Mutating a minibinder against an anti-sigma factor antagonist

The starting design is a 64-residue minibinder whose three helices rest against a mostly helical face of its target, an anti-sigma factor antagonist from Planctomycetota. All structures and outcomes here come from computation, not from experiment.

Target sequence: MKIETQQVGTVEVFKPIGTLVEDDATTFAQKLKRRLSSSSARVVLDLHEVPYVDSTAIEALLDAAEQMEQRTSRLRLVSVAPTVREVLELTGLSKRMQFFEQVQDAVRSFL

Starting binder: QEFLDRRALRELLRELDRVFRENGIEPTPEGIQRVMKELIEEYLATSKNPDRRAFLAALLRRVQ

The binder's first helix sets R6 and R10 against the target's acidic E59, D63 and E66, and lays L9 and L13 on a more hydrophobic strip. Its second helix covers the target from P82 to L90, and its third meets L90 through G92. Each mutant is compared with the incumbent, the best design so far.

We begin with L4Q+L9K+M36T. The binder's L4 touches the target's L62, L9 lies against T91 and L93, and M36 covers L90. Predicted affinity is far lower, and the binder can no longer be placed on the target with confidence. Putting polar side chains against hydrophobic surface is the likely cause, though the blame can't be divided among them.

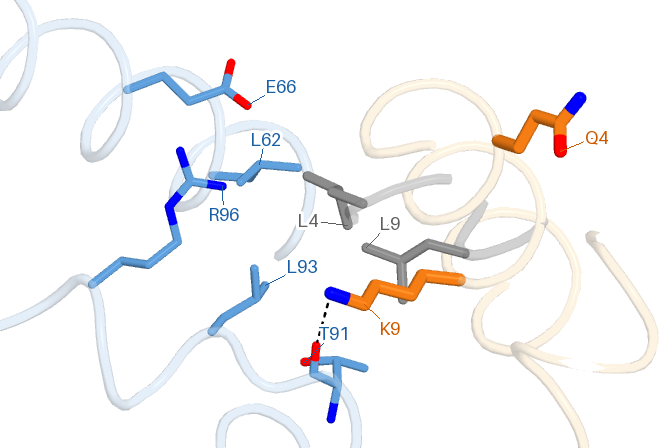
L9K and L4Q near target L62, T91 and L93, with old side chains in gray, new ones in orange and target residues in blue. The close-ups each come from a single predicted structure, whose polar contacts are dashed; a bond that most other predictions lack is treated as absent in the text.

In L16W+D17N+P29Q, the original L16 only grazes the target's V87. D17 hydrogen bonds to S55 while sitting near the like-charged D54, and P29 rests on P82, T83 and E86. The modelled interaction gets much weaker. W16 reaches Y52 and V87, but N17 trades S55 for a hydrogen bond to Y52, Q29 leaves T83, and R6 loses its salt bridge to E59. The bulky tryptophan may be shifting the first helix.

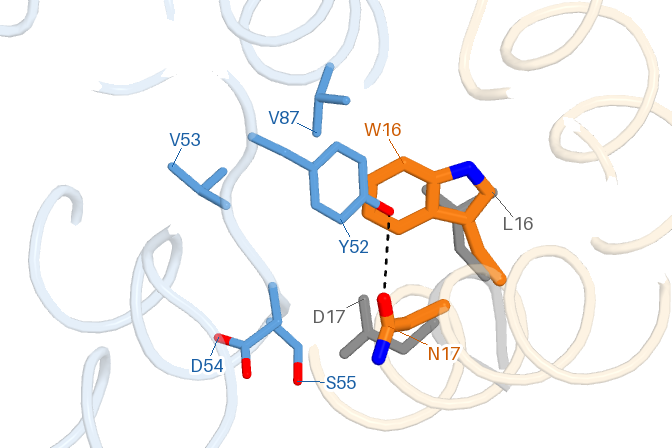
D17N and L16W beside target Y52, D54, S55 and V87.

E2Q changes a loop residue that just brushes the target's K95. Predicted affinity is about the same. Q2 makes no lasting contact, and there was probably little to lose.

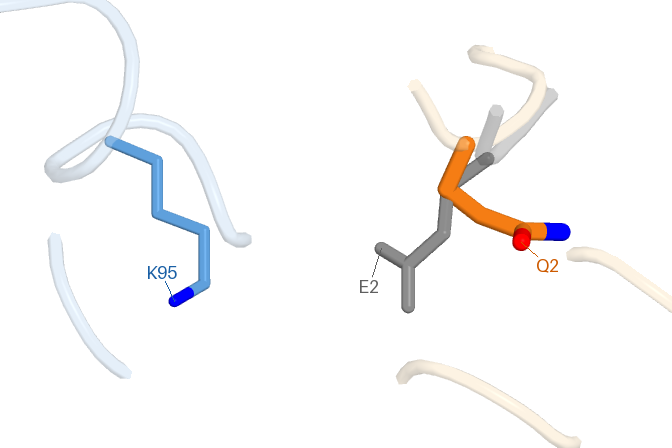
E2Q with target K95.

R62Y replaces an arginine that leans on the target's L90 and G92, close to the positive K95. The modelled interaction is essentially unchanged, so the starting design stays. Y62 keeps those contacts, removes the like-charge pairing and hydrogen bonds to K95, which looks favorable but brings no clear gain.

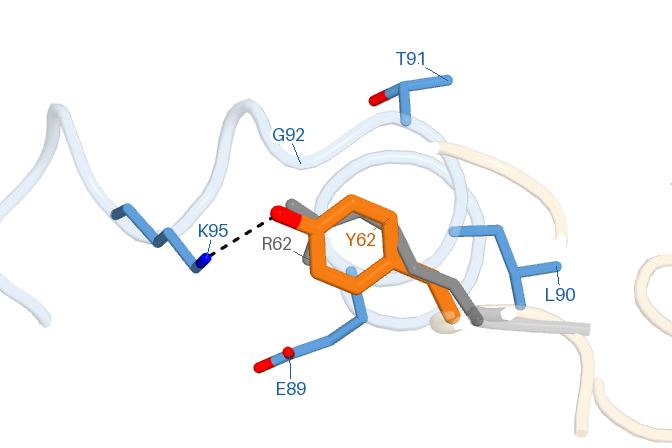
R62Y beside target L90, G92 and K95.

L13H+R62M+V63M alters that arginine along with L13, which sits on the target's S55 and I58, and V63, which touches L90. The combination is predicted to destabilize the complex greatly. H13 keeps its neighbors and adds T91, M62 retains only G92, and M63 stays on L90. Elsewhere L9 loses L93 and R10 lies less closely against E59, so perhaps the polar histidine unseats the first helix.

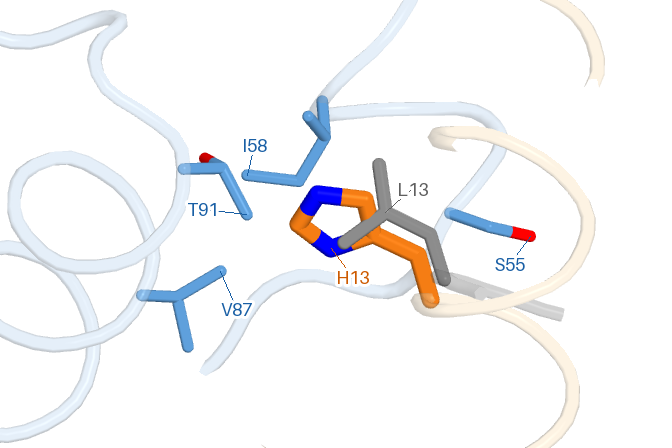
L13H among target S55, I58, V87 and T91.

R62W puts tryptophan in place of the arginine on the target's L90 and G92. Predicted affinity falls a long way. W62 touches L90 and K95, but lacks G92 and the hydrogen bond that tyrosine made. The larger ring may fit this edge poorly.

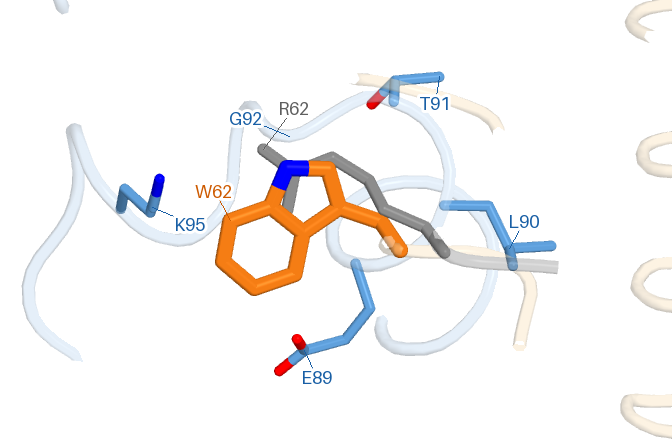
R62W beside target L90, G92 and K95.

Next comes E30A+Q33R+L59V. The binder's E30 has no persistent partner, Q33 skims the target's E86 and L90, and L59 touches T91. The modelled interaction gets stronger, and this mutant becomes the incumbent. R33 forms a salt bridge with E86, while A30 stays clear of the target and V59 makes only light contact. R62 also gains a hydrogen bond to the backbone of L90. The new charge pair is the most obvious explanation, although the mutations arrive together.

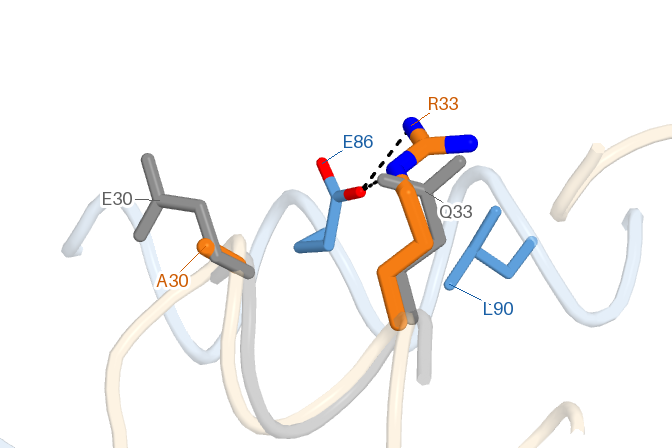
Q33R and E30A with target E86 and L90.

L4I swaps the loop leucine on the target's L62 for its isomer. It is predicted to stabilize the complex and is carried forward. I4 keeps L62 and also reaches L93 and R96, while R33 settles against E86. Branching nearer the backbone seems to suit this patch.

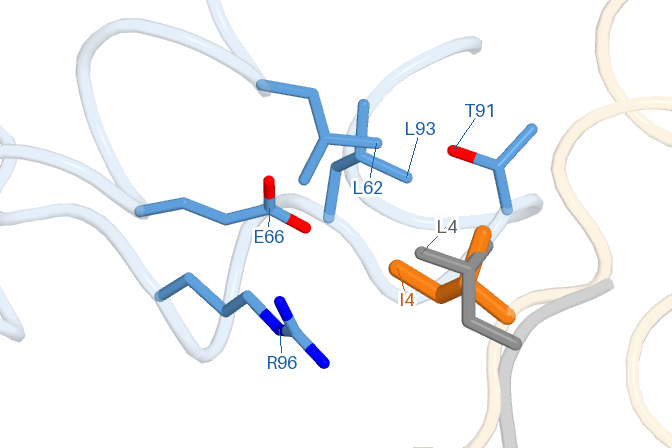
L4I with target L62, L93 and R96.

In the new incumbent, D17 hydrogen bonds to the target's Y52 and the backbone of S55, while M36 and R62 both lie on L90. Mutating them with D17G+M36I+R62V gives much lower predicted affinity. I36 and V62 still touch L90, but G17 loses hold of the target. The hydrogen bonds from positions 17 and 62 are gone, and glycine may loosen the helix too.

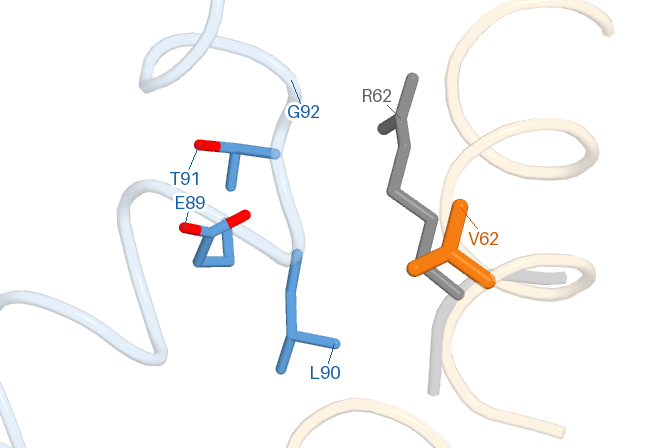
R62V beside target L90, T91 and G92.

R6N+D17H+R62K changes the same two hydrogen bonders plus R6, which forms salt bridges with the target's E59, D63 and E66. The modelled interaction gets far weaker. N6 merely grazes L62, while H17 touches Y52 and D54 and K62 touches L90, both without hydrogen bonds. Leaving the acidic cluster without its main partner is plausibly a large part of the cost.

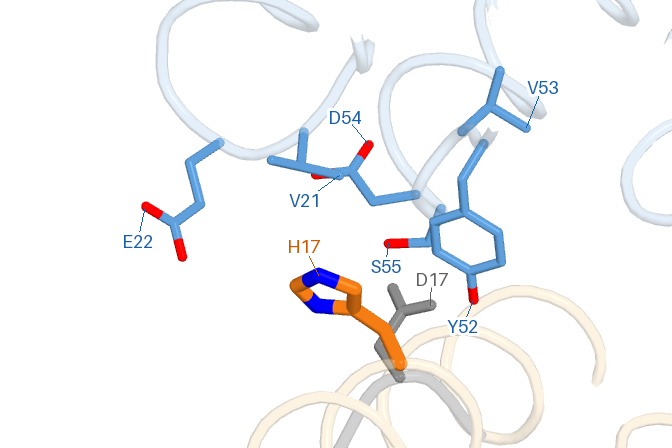
D17H near target Y52, D54 and S55.

R62Q tests the arginine alone, now that it hydrogen bonds to the backbone of the target's L90. Predicted affinity is lower. Q62 still touches L90 but loses that bond, and V59 slips off L90. Here the arginine's reach appears to be worth more than relief from the charge of K95.

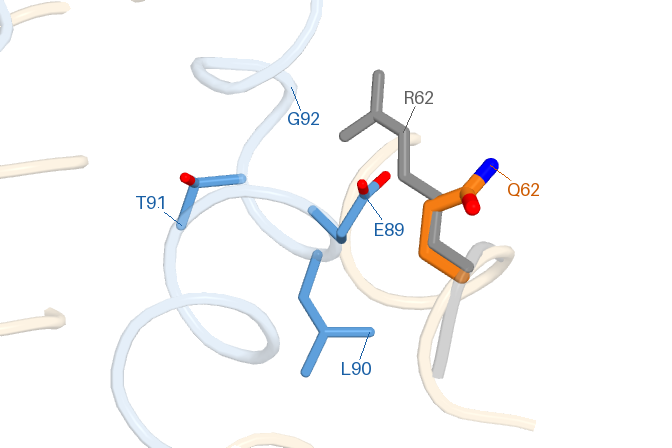
R62Q beside target E89, L90 and G92.

R33L replaces the arginine that pairs with the target's E86 and lies across L90. This is predicted to destabilize the complex severely. L33 keeps only L90. Because the mutation stands alone, it is good evidence that the contact with E86 matters and that hydrophobic contact can't substitute for it.

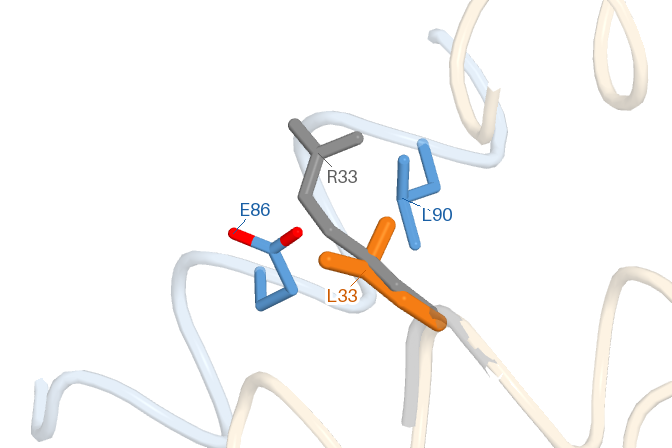
R33L with target E86 and L90.

R10Q+D17E+R33H involves R10's salt bridge to the target's E59, D17's hydrogen bonds to Y52 and S55, and R33's bridge to E86. The modelled interaction gets weaker. Both bridges vanish, the likely cost, and E17 keeps the S55 backbone but loses Y52. The contacts don't explain why the drop is smaller than with R33L alone.

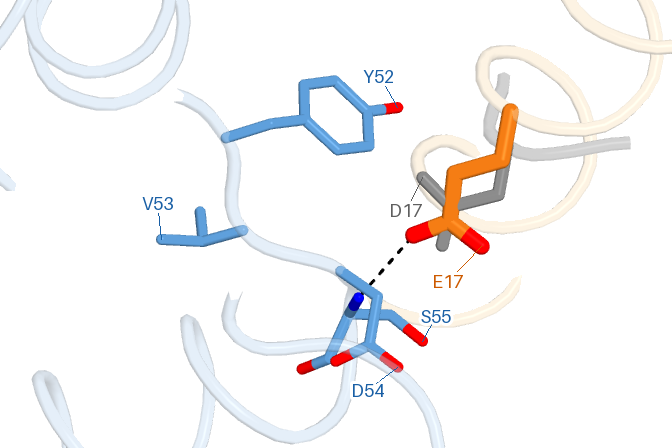
D17E near target Y52, D54 and S55.

E2Q+L9T+R33I revisits E2, which in this incumbent forms a salt bridge with the target's K95 and a backbone hydrogen bond to R96. It also changes L9, on T91 and L93, and R33, on E86 and L90. Predicted affinity drops sharply. Q2 and T9 keep only glancing contacts, and I33 touches E86 with no charge to offer. I4 also leaves L62, and R14 replaces R6 in pairing with E59, suggesting that the binder has shifted.

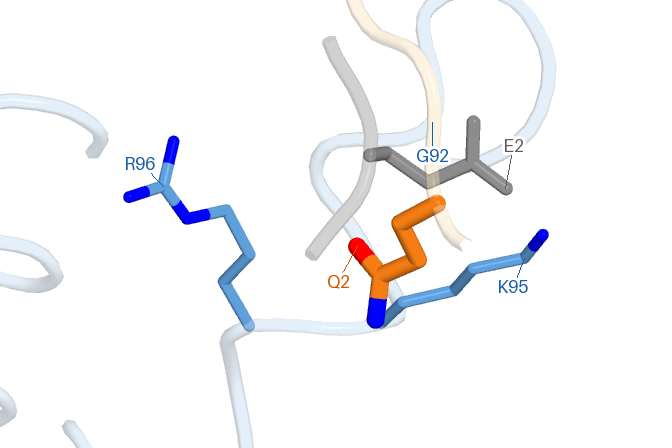
E2Q with target G92, K95 and R96.

V63A trims a valine that touches the target's L90. The modelled interaction holds about level, and the incumbent stays. A63 hardly reaches L90, so this contact is probably peripheral.

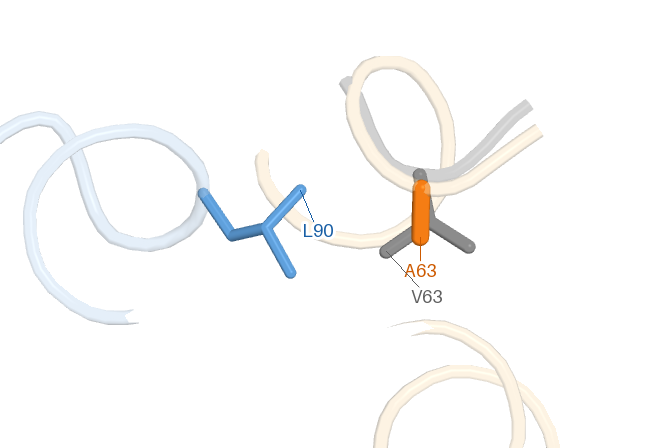
V63A beside target L90.

R6H+R14L+D17H alters R6 at the target's acidic cluster, R14, which skims S55, and D17 at Y52 and S55. It is predicted to destabilize the complex. H6 keeps L62 and hydrogen bonds to E66, L14 rests on S55, and H17 has no stable contact. The new contacts apparently don't repay the lost salt bridges and hydrogen bonds.

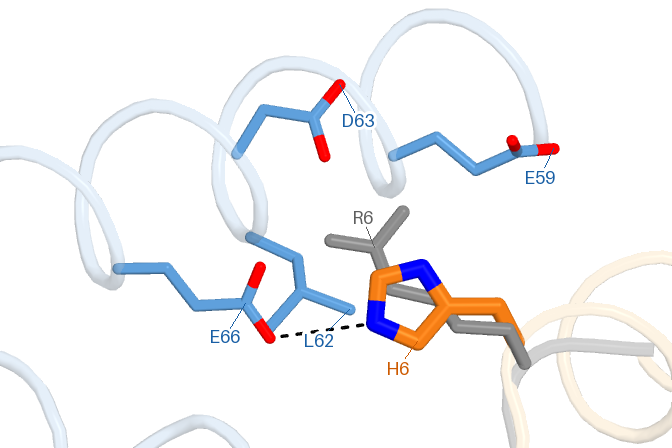
R6H among target E59, L62, D63 and E66.

The best design overall is L4I+E30A+Q33R+L59V, with a confidently modelled interface and far higher predicted affinity than the start.

Final binder: QEFIDRRALRELLRELDRVFRENGIEPTPAGIRRVMKELIEEYLATSKNPDRRAFLAAVLRRVQ

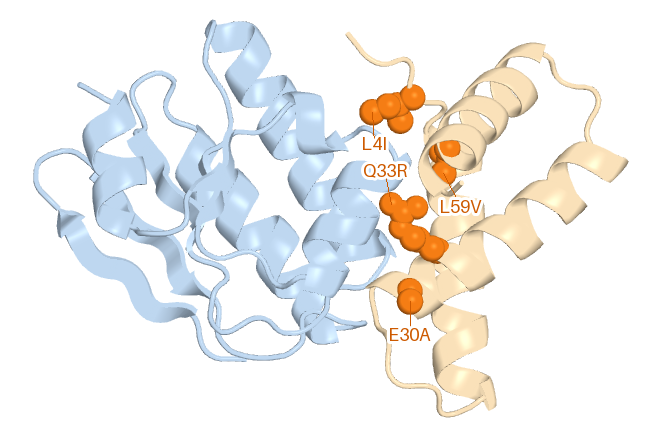
The final complex, with the target in pale blue, the binder in pale orange and side chains that differ from the start as orange spheres.

For this target, the predictions favor a hydrophobic center bordered by arginines. The clearest preferences are arginine at binder position 33, facing the target's E86, and isoleucine at 4, against L62 and L93. Arginine at 62 is worth keeping where it reaches the backbone of L90. Tyrosine there is neutral in the starting design, while position 63 tolerates alanine.

Evidence from combined mutations is less direct, but favors arginines at binder positions 6 and 10 for the target's acidic cluster, hydrophobic side chains at 9, 13 and 36, and aspartate at 17 despite the nearby D54. The predictions argue against polar residues in the hydrophobic center, tryptophan at 62, and giving up a salt bridge or hydrogen bond merely to remove a charge.